The target is a DUF6673 domain-containing protein from Clostridium.

Target sequence: MIKINGVEFEFDPFDADEVEKGEKELEKVARKLENPPKNLKSKSESIRYTVKCVGDFLNAVLGEDAAEKVFKGKANFRIAMKAFIEMKEEMVKQDIELEKYMENKLGKYSPNRLERRKNNFNKNKRR

Starting minibinder sequence: DDDDDEEIIQQAALQFATAVLVKVADGEDPEEILKKALSAFEKKLAEYAKDHGVSLEKLVDEVAELFYEVLDDD

Predicted structure:
Amino acid sequence: MIKINGVEFEFDPFDADEVEKGEKELEKVARKLENPPKNLKSKSESIRYTVKCVGDFLNAVLGEDAAEKVFKGKANFRIAMKAFIEMKEEMVKQDIELEKYMENKLGKYSPNRLERRKNNFNKNKRR
Amino acid sequence: DDDDDEEIIQQAALQFATAVLVKVADGEDPEEILKKALSAFEKKLAEYAKDHGVSLEKLVDEVAELFYEVLDDD
Repeated sequence: MIKINGVEFEFDPFDADEVEKGEKELEKVARKLENPPKNLKSKSESIRYTVKCVGDFLNAVLGEDAAEKVFKGKANFRIAMKAFIEMKEEMVKQDIELEKYMENKLGKYSPNRLERRKNNFNKNKRR
Repeated sequence: DDDDDEEIIQQAALQFATAVLVKVADGEDPEEILKKALSAFEKKLAEYAKDHGVSLEKLVDEVAELFYEVLDDD
């Protein structure tokens, strides 16, 4: 379960197909956001373009009504970009959790290693 | 015209701020991300401001303002 603009979605950062699709869609939306059409003629049109790009991204990764739920019927620049950043952060959590999982595995096989690191931290803190 | 300049600045700043916000990453200092992006976009920002007859300083200030407004958790 992940939370985007206070809305919960199912996203499994350990499922290879979900991660692959998420990464491909992220690259696509990032490119669109960095390279907007030159025929946008107002702030309002630029906001709607950004909201559409992020909405298409969320729908592709989280399900076809994700943008509707997250945006709550508003074409709001701040909501859209916050949602983009939040989803990007949720997608990279798998790398952080895998790294922590590997550290725990190494700790089980080398418990003295964890104690030495803990002790060294306390020495530095006091000095 | 001041009104036209303001609309041009606001639209351009929104597009540039979006490009900067795409670069936001967990564990990186937002100020460093903004500084790097503005440095990377410096030529494009200056050319845009010149081509449209608007203040580069106001454009850059608006980009930064939009960037921080999105990242503000209030």

All structures and outcomes below are computational predictions, not measurements of binding.

## Variant 1

E7→I/V70→Y/D72→S gives a large predicted loss. In the starting design, binder V70 rests against target F77, M81 and K82, while E7 and D72 hydrogen-bond to the target through backbone contacts. Tyrosine may be too bulky at position 70, but the variant cannot be placed reliably and the substitutions cannot be judged separately.

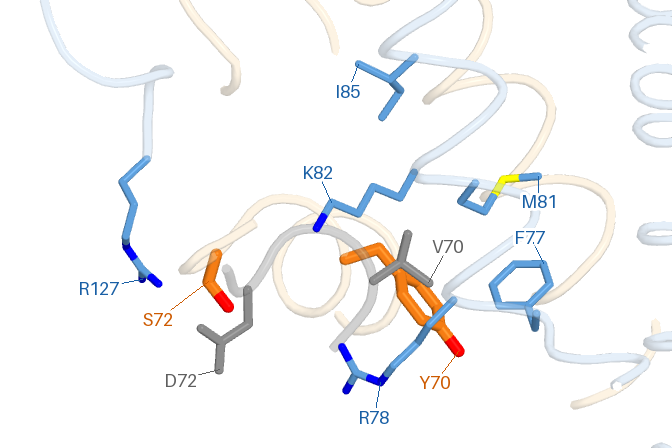
V70→Y and D72→S near target F77, R78, M81 and K82, with old side chains in gray, new ones in orange and target residues in blue. These views use one predicted model apiece and draw its polar contacts as dashes; only those that persist from model to model count as bonds in the text.

## Variant 2

For V22→L, in the binder's first helix, the predicted effect is negative. Leucine meets the same target residues as valine (A30, L33, E34 and F84), but the binder shifts and its K23 loses a salt bridge to target E34. The longer side chain probably fits only by displacing the helix.

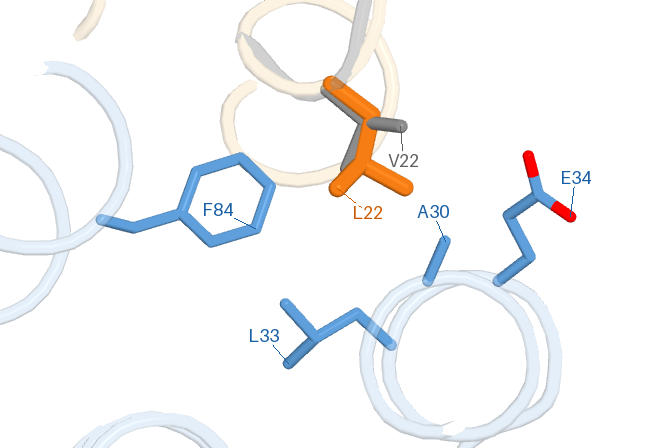
V22→L beside target A30, L33, E34 and F84, with the old binder overlaid on the new pose.

## Variant 3

Q11→W/V22→L/D74→N is much less likely to bind, by the model. Tryptophan still touches target K41 and S42 but lacks glutamine's hydrogen bonds to target S46 and the backbone of L40 and S42. The binder's K23 salt bridge disappears again, and N74 makes no lasting contact. The missing hydrogen bonds plausibly add to the cost of L22.

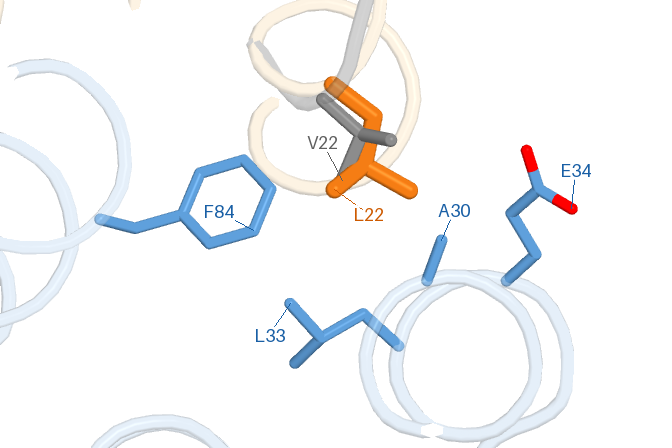
V22→L with target A30, L33, E34 and F84.

## Variant 4

D74→E leaves the prediction essentially unchanged. The binder's terminal aspartate only grazes target R78, and glutamate finds no stable partner, suggesting that this position contributes little. The starting sequence remains the working design.

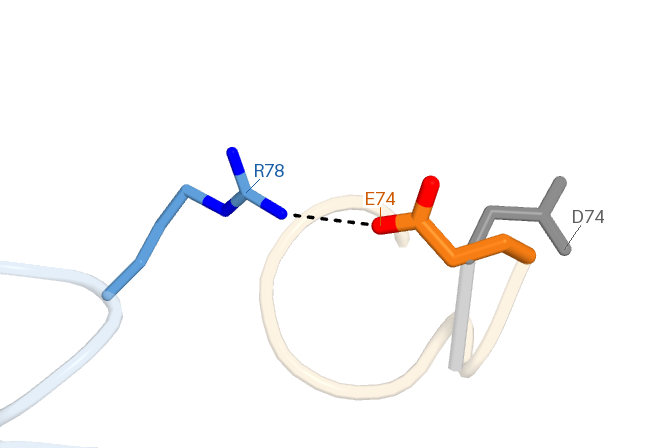
D74→E near target R78.

## Variant 5

A large predicted loss follows Q11→R/E69→L/V70→S, and the model finds no dependable binding mode. Serine offers less nonpolar surface than valine to target F77 and M81, and arginine adds positive charge near target K41 and K43. Either could matter, as could the change at binder E69, which had a backbone hydrogen bond with target R78.

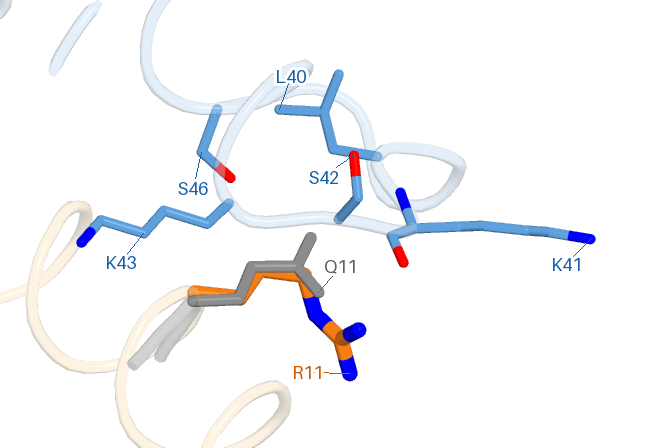
Q11→R beside target L40, K41, S42, K43 and S46.

## Variant 6

V22→A makes binding less likely, by the model. Alanine keeps target L33 and E34 but no longer reaches A30 or F84. The binder shifts, gaining contacts with target T50, F77 and F84 while its E7 and Q15 lose theirs. With both leucine and alanine disfavored, this site appears to select for valine's size.

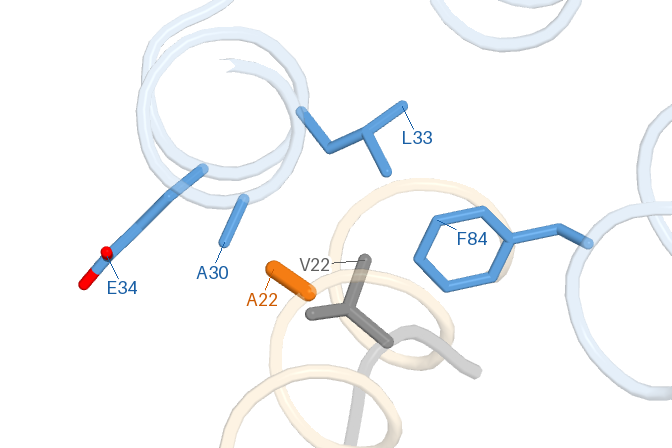
V22→A with target A30, L33, E34 and F84.

## Variant 7

The predicted effect of L14→W/Q15→M/K23→Q is strongly negative. Binder L14 lies against target K43, S46, I47 and F77, where tryptophan may not fit, and methionine cannot reproduce Q15's hydrogen bond to target S46. Without a trustworthy pose, neither explanation can be checked, nor can the effect of replacing K23.

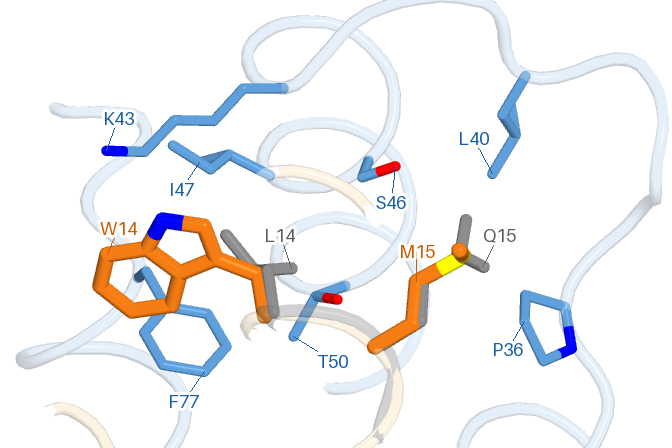
L14→W and Q15→M, overlaid on the earlier design's pose, near target P36, K43, S46, I47 and F77.

## Variant 8

K23→D produces a predicted loss. The salt bridge with target E34 gives way to two negative charges close together, which probably repel. Binder Q15 also loses its hydrogen bond to target S46, and new packing by binder E7 and D26 apparently does not compensate.

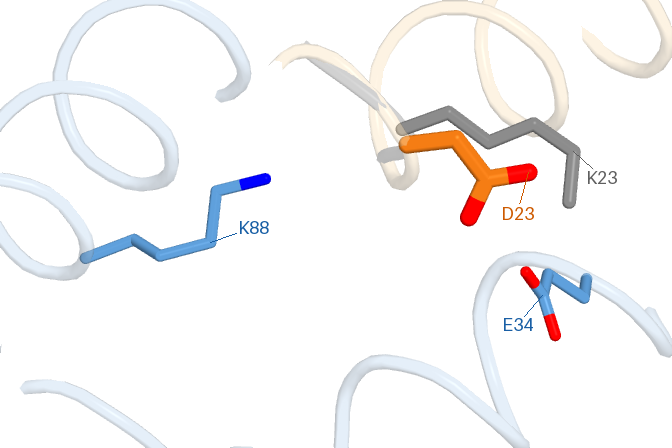
K23→D near target E34 and K88.

## Variant 9

With E7→R/Q11→K/E69→M, the predicted effect is neutral. Binder R7 loses the hydrogen bond to the backbone of target K43, and K11 keeps the one to target L40 but not those to S42 and S46. M69 retains its backbone bond with target R78 and now packs against that residue. These changes may offset one another; none is carried forward.

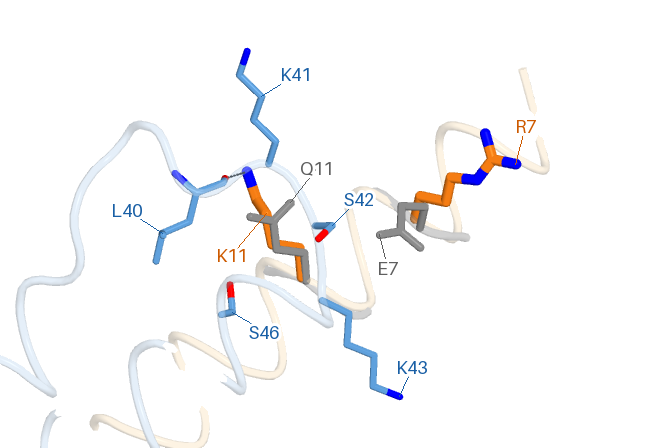
Q11→K and E7→R near target L40, K41, S42, K43 and S46.

## Variant 10

L14→F is less likely to bind, by the model. Phenylalanine still contacts target K43, I47 and F77, but not S46. A rigid aromatic ring seems to suit this site less well than a branched aliphatic side chain.

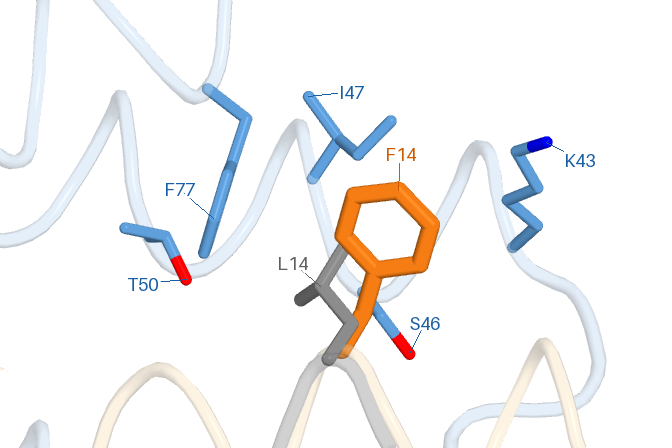
L14→F among target K43, S46, I47, T50 and F77.

## Variant 11

Q15→E yields a predicted gain. Glutamate keeps glutamine's contact with target P36 and hydrogen bond to S46, and also packs against S46. A carboxylate is a strong acceptor for a serine hydroxyl, and its charge may suit this lysine-rich stretch of the target. The variant becomes the working design, and later substitutions are made on it.

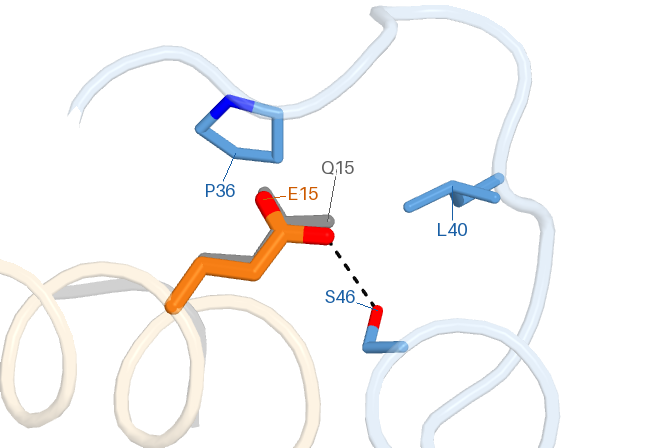
Q15→E with target P36, L40 and S46.

## Variant 12

For K23→Q/V24→A/E28→D, the predicted effect is negative. Binder Q23 replaces the salt bridge to target E34 with a hydrogen bond. In the adjoining loop, A24 keeps the backbone bond with target K88 but loses valine's packing on I85, while D28 merely brushes target N119 and K123. The binder shifts, possibly because the hydrophobic contact is gone.

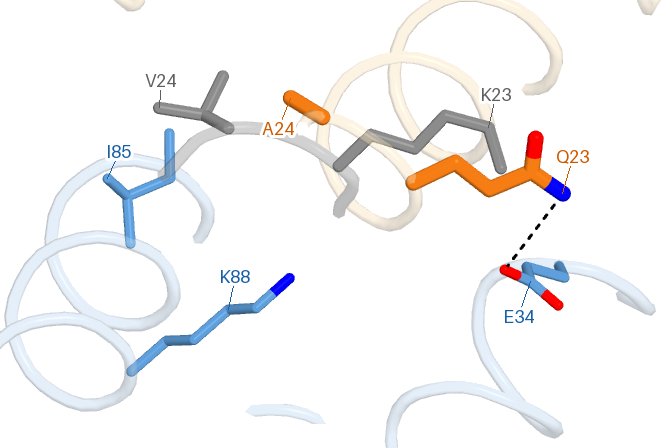
V24→A and K23→Q near target E34, I85 and K88.

## Variant 13

On its own, Q11→R results in a predicted loss. Arginine keeps the hydrogen bond to the backbone of target L40 but not those to S42 and S46; the pose moves, and binder E15 no longer packs on target S46. Lysine lost the same bonds without net cost in variant 9, so arginine's bulk may also matter, although other substitutions accompanied that lysine.

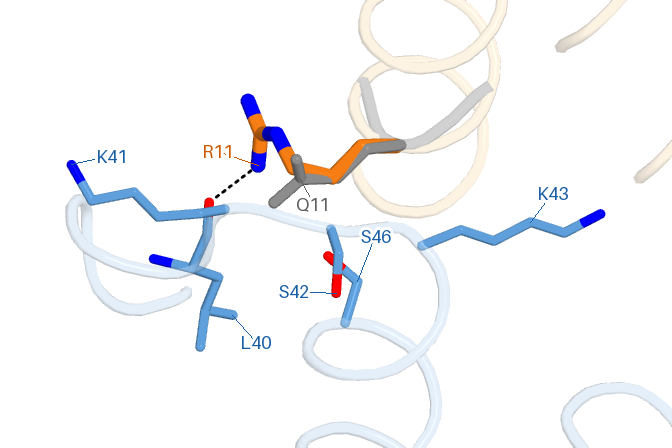
Q11→R against target L40, K41, S42, K43 and S46.

## Variant 14

K23→Q alone makes no appreciable difference to the prediction and is not kept. Glutamine gives up the salt bridge to target E34 and only grazes K88, and binder E7 loses its hydrogen bond to target K43. Both interactions therefore appear dispensable, which points to V24→A or E28→D as the likelier cause in variant 12.

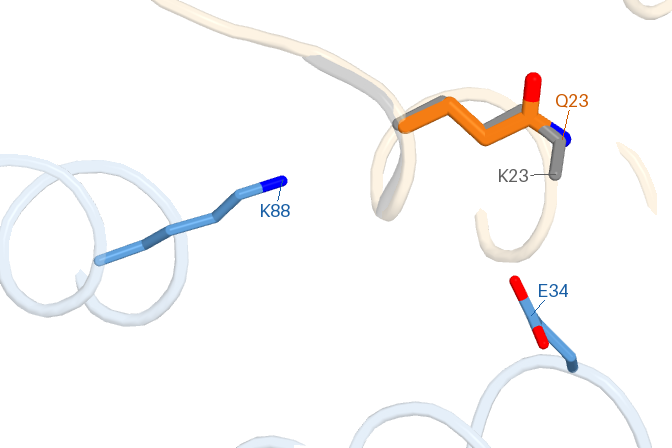
K23→Q near target E34 and K88.

## Variant 15

T18→S/L21→Y/V22→N is far less likely to bind, by the model, and its placement is uncertain. The original binder residues cover a hydrophobic target surface that includes L33, F77, M81 and F84. Each replacement is more polar, and burying polar groups without partners is probably costly, though individual contributions are unresolved.

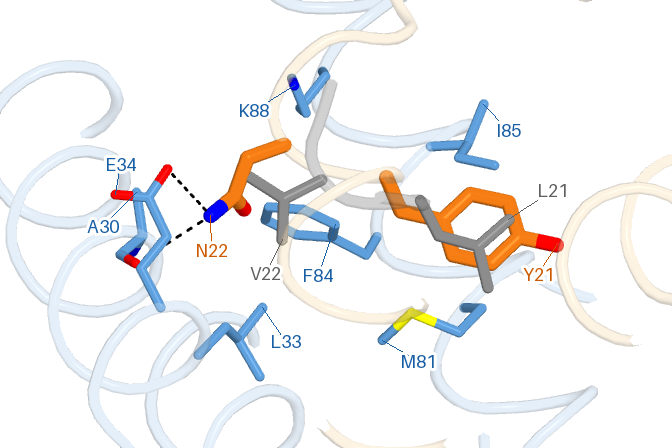
V22→N and L21→Y near target A30, L33, M81, F84 and I85.

## Variant 16

V22→L, now in the presence of E15, again has a negative predicted effect. Leucine keeps valine's contacts, but the binder moves: its A19 and K23 lose their contacts with target E34, and its L14 loses target S46. Because the salt bridge appears dispensable, the displacement itself is the more plausible cause.

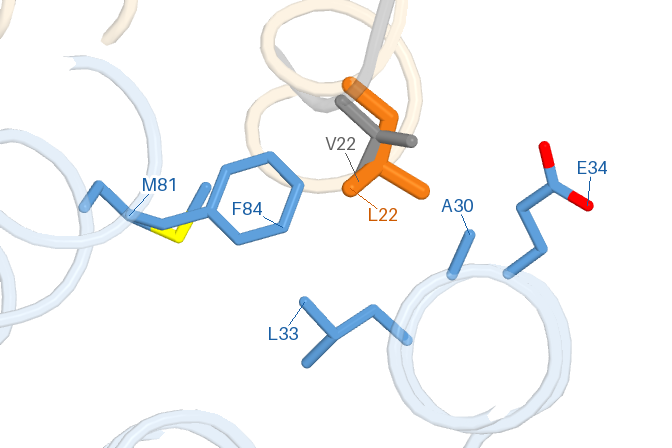
V22→L with target A30, L33, E34, M81 and F84.

## Variant 17

L14→V/K23→Q/D26→P brings a predicted gain and becomes the working design. Binder V14 preserves leucine's contacts with target K43, S46, I47 and F77. P26 removes a negative charge close to target E89 and packs on E89 and V92, perhaps also stiffening the binder's loop. The binder's K23 salt bridge and E7 hydrogen bond are lost, as in variant 14. Since K23→Q alone was neutral, the gain probably involves V14, P26 or both.

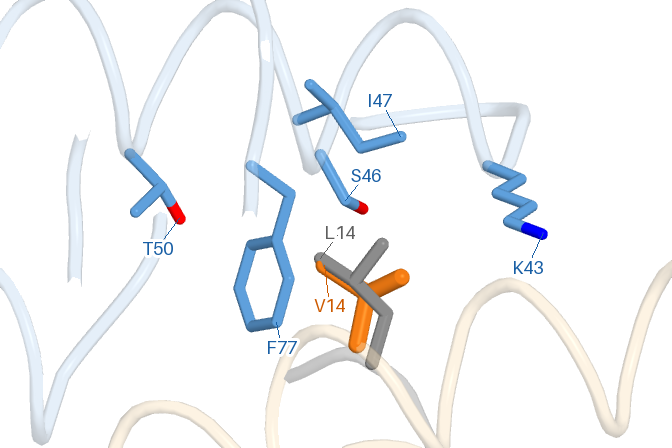
L14→V among target K43, S46, I47, T50 and F77.

## Final design and target preferences

Variant 17 is the best design overall, with a confidently modelled interface. It differs from the start by L14→V/Q15→E/K23→Q/D26→P.

Final sequence: DDDDDEEIIQQAAVEFATAVLVQVAPGEDPEEILKKALSAFEKKLAEYAKDHGVSLEKLVDEVAELFYEVLDDD

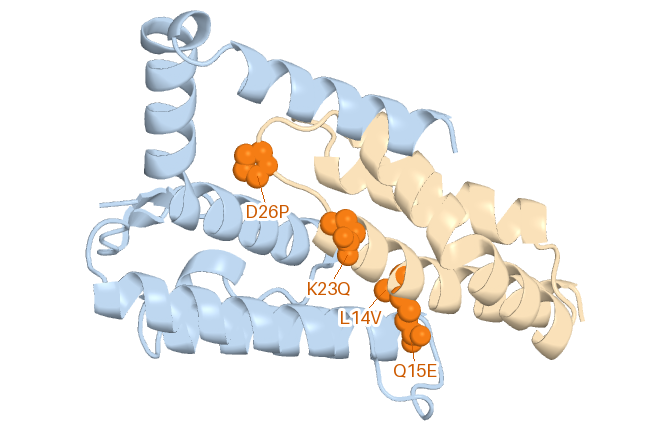
The final complex, with the target in pale blue, the binder in pale orange and side chains that differ from the start as orange spheres.

The predictions favor compact, largely nonpolar side chains along the binder's first helix: valine or leucine at 14 against target I47 and F77, and valine at 22 against target A30, L33 and F84. Binder T18, L21, V24 and V70 extend this surface over target M81 and its neighbors, although they were changed only in combinations, all unfavorable.

At the polar edge, the model favors glutamine at binder position 11, hydrogen-bonded to the target's L40–S42 backbone and S46, and glutamate at 15, also bonded to S46. The binder's tail holds target R78 through backbone hydrogen bonds and K82 through a salt bridge from D73. Binder position 23 accepts lysine or glutamine, and proline at 26 appears compatible with target E89 and V92.

The predictions disfavor aromatic bulk at binder position 14, leucine or alanine at 22, arginine at 11 and aspartate at 23 beside target E34. More tentatively, they also argue against polar replacements on the hydrophobic face.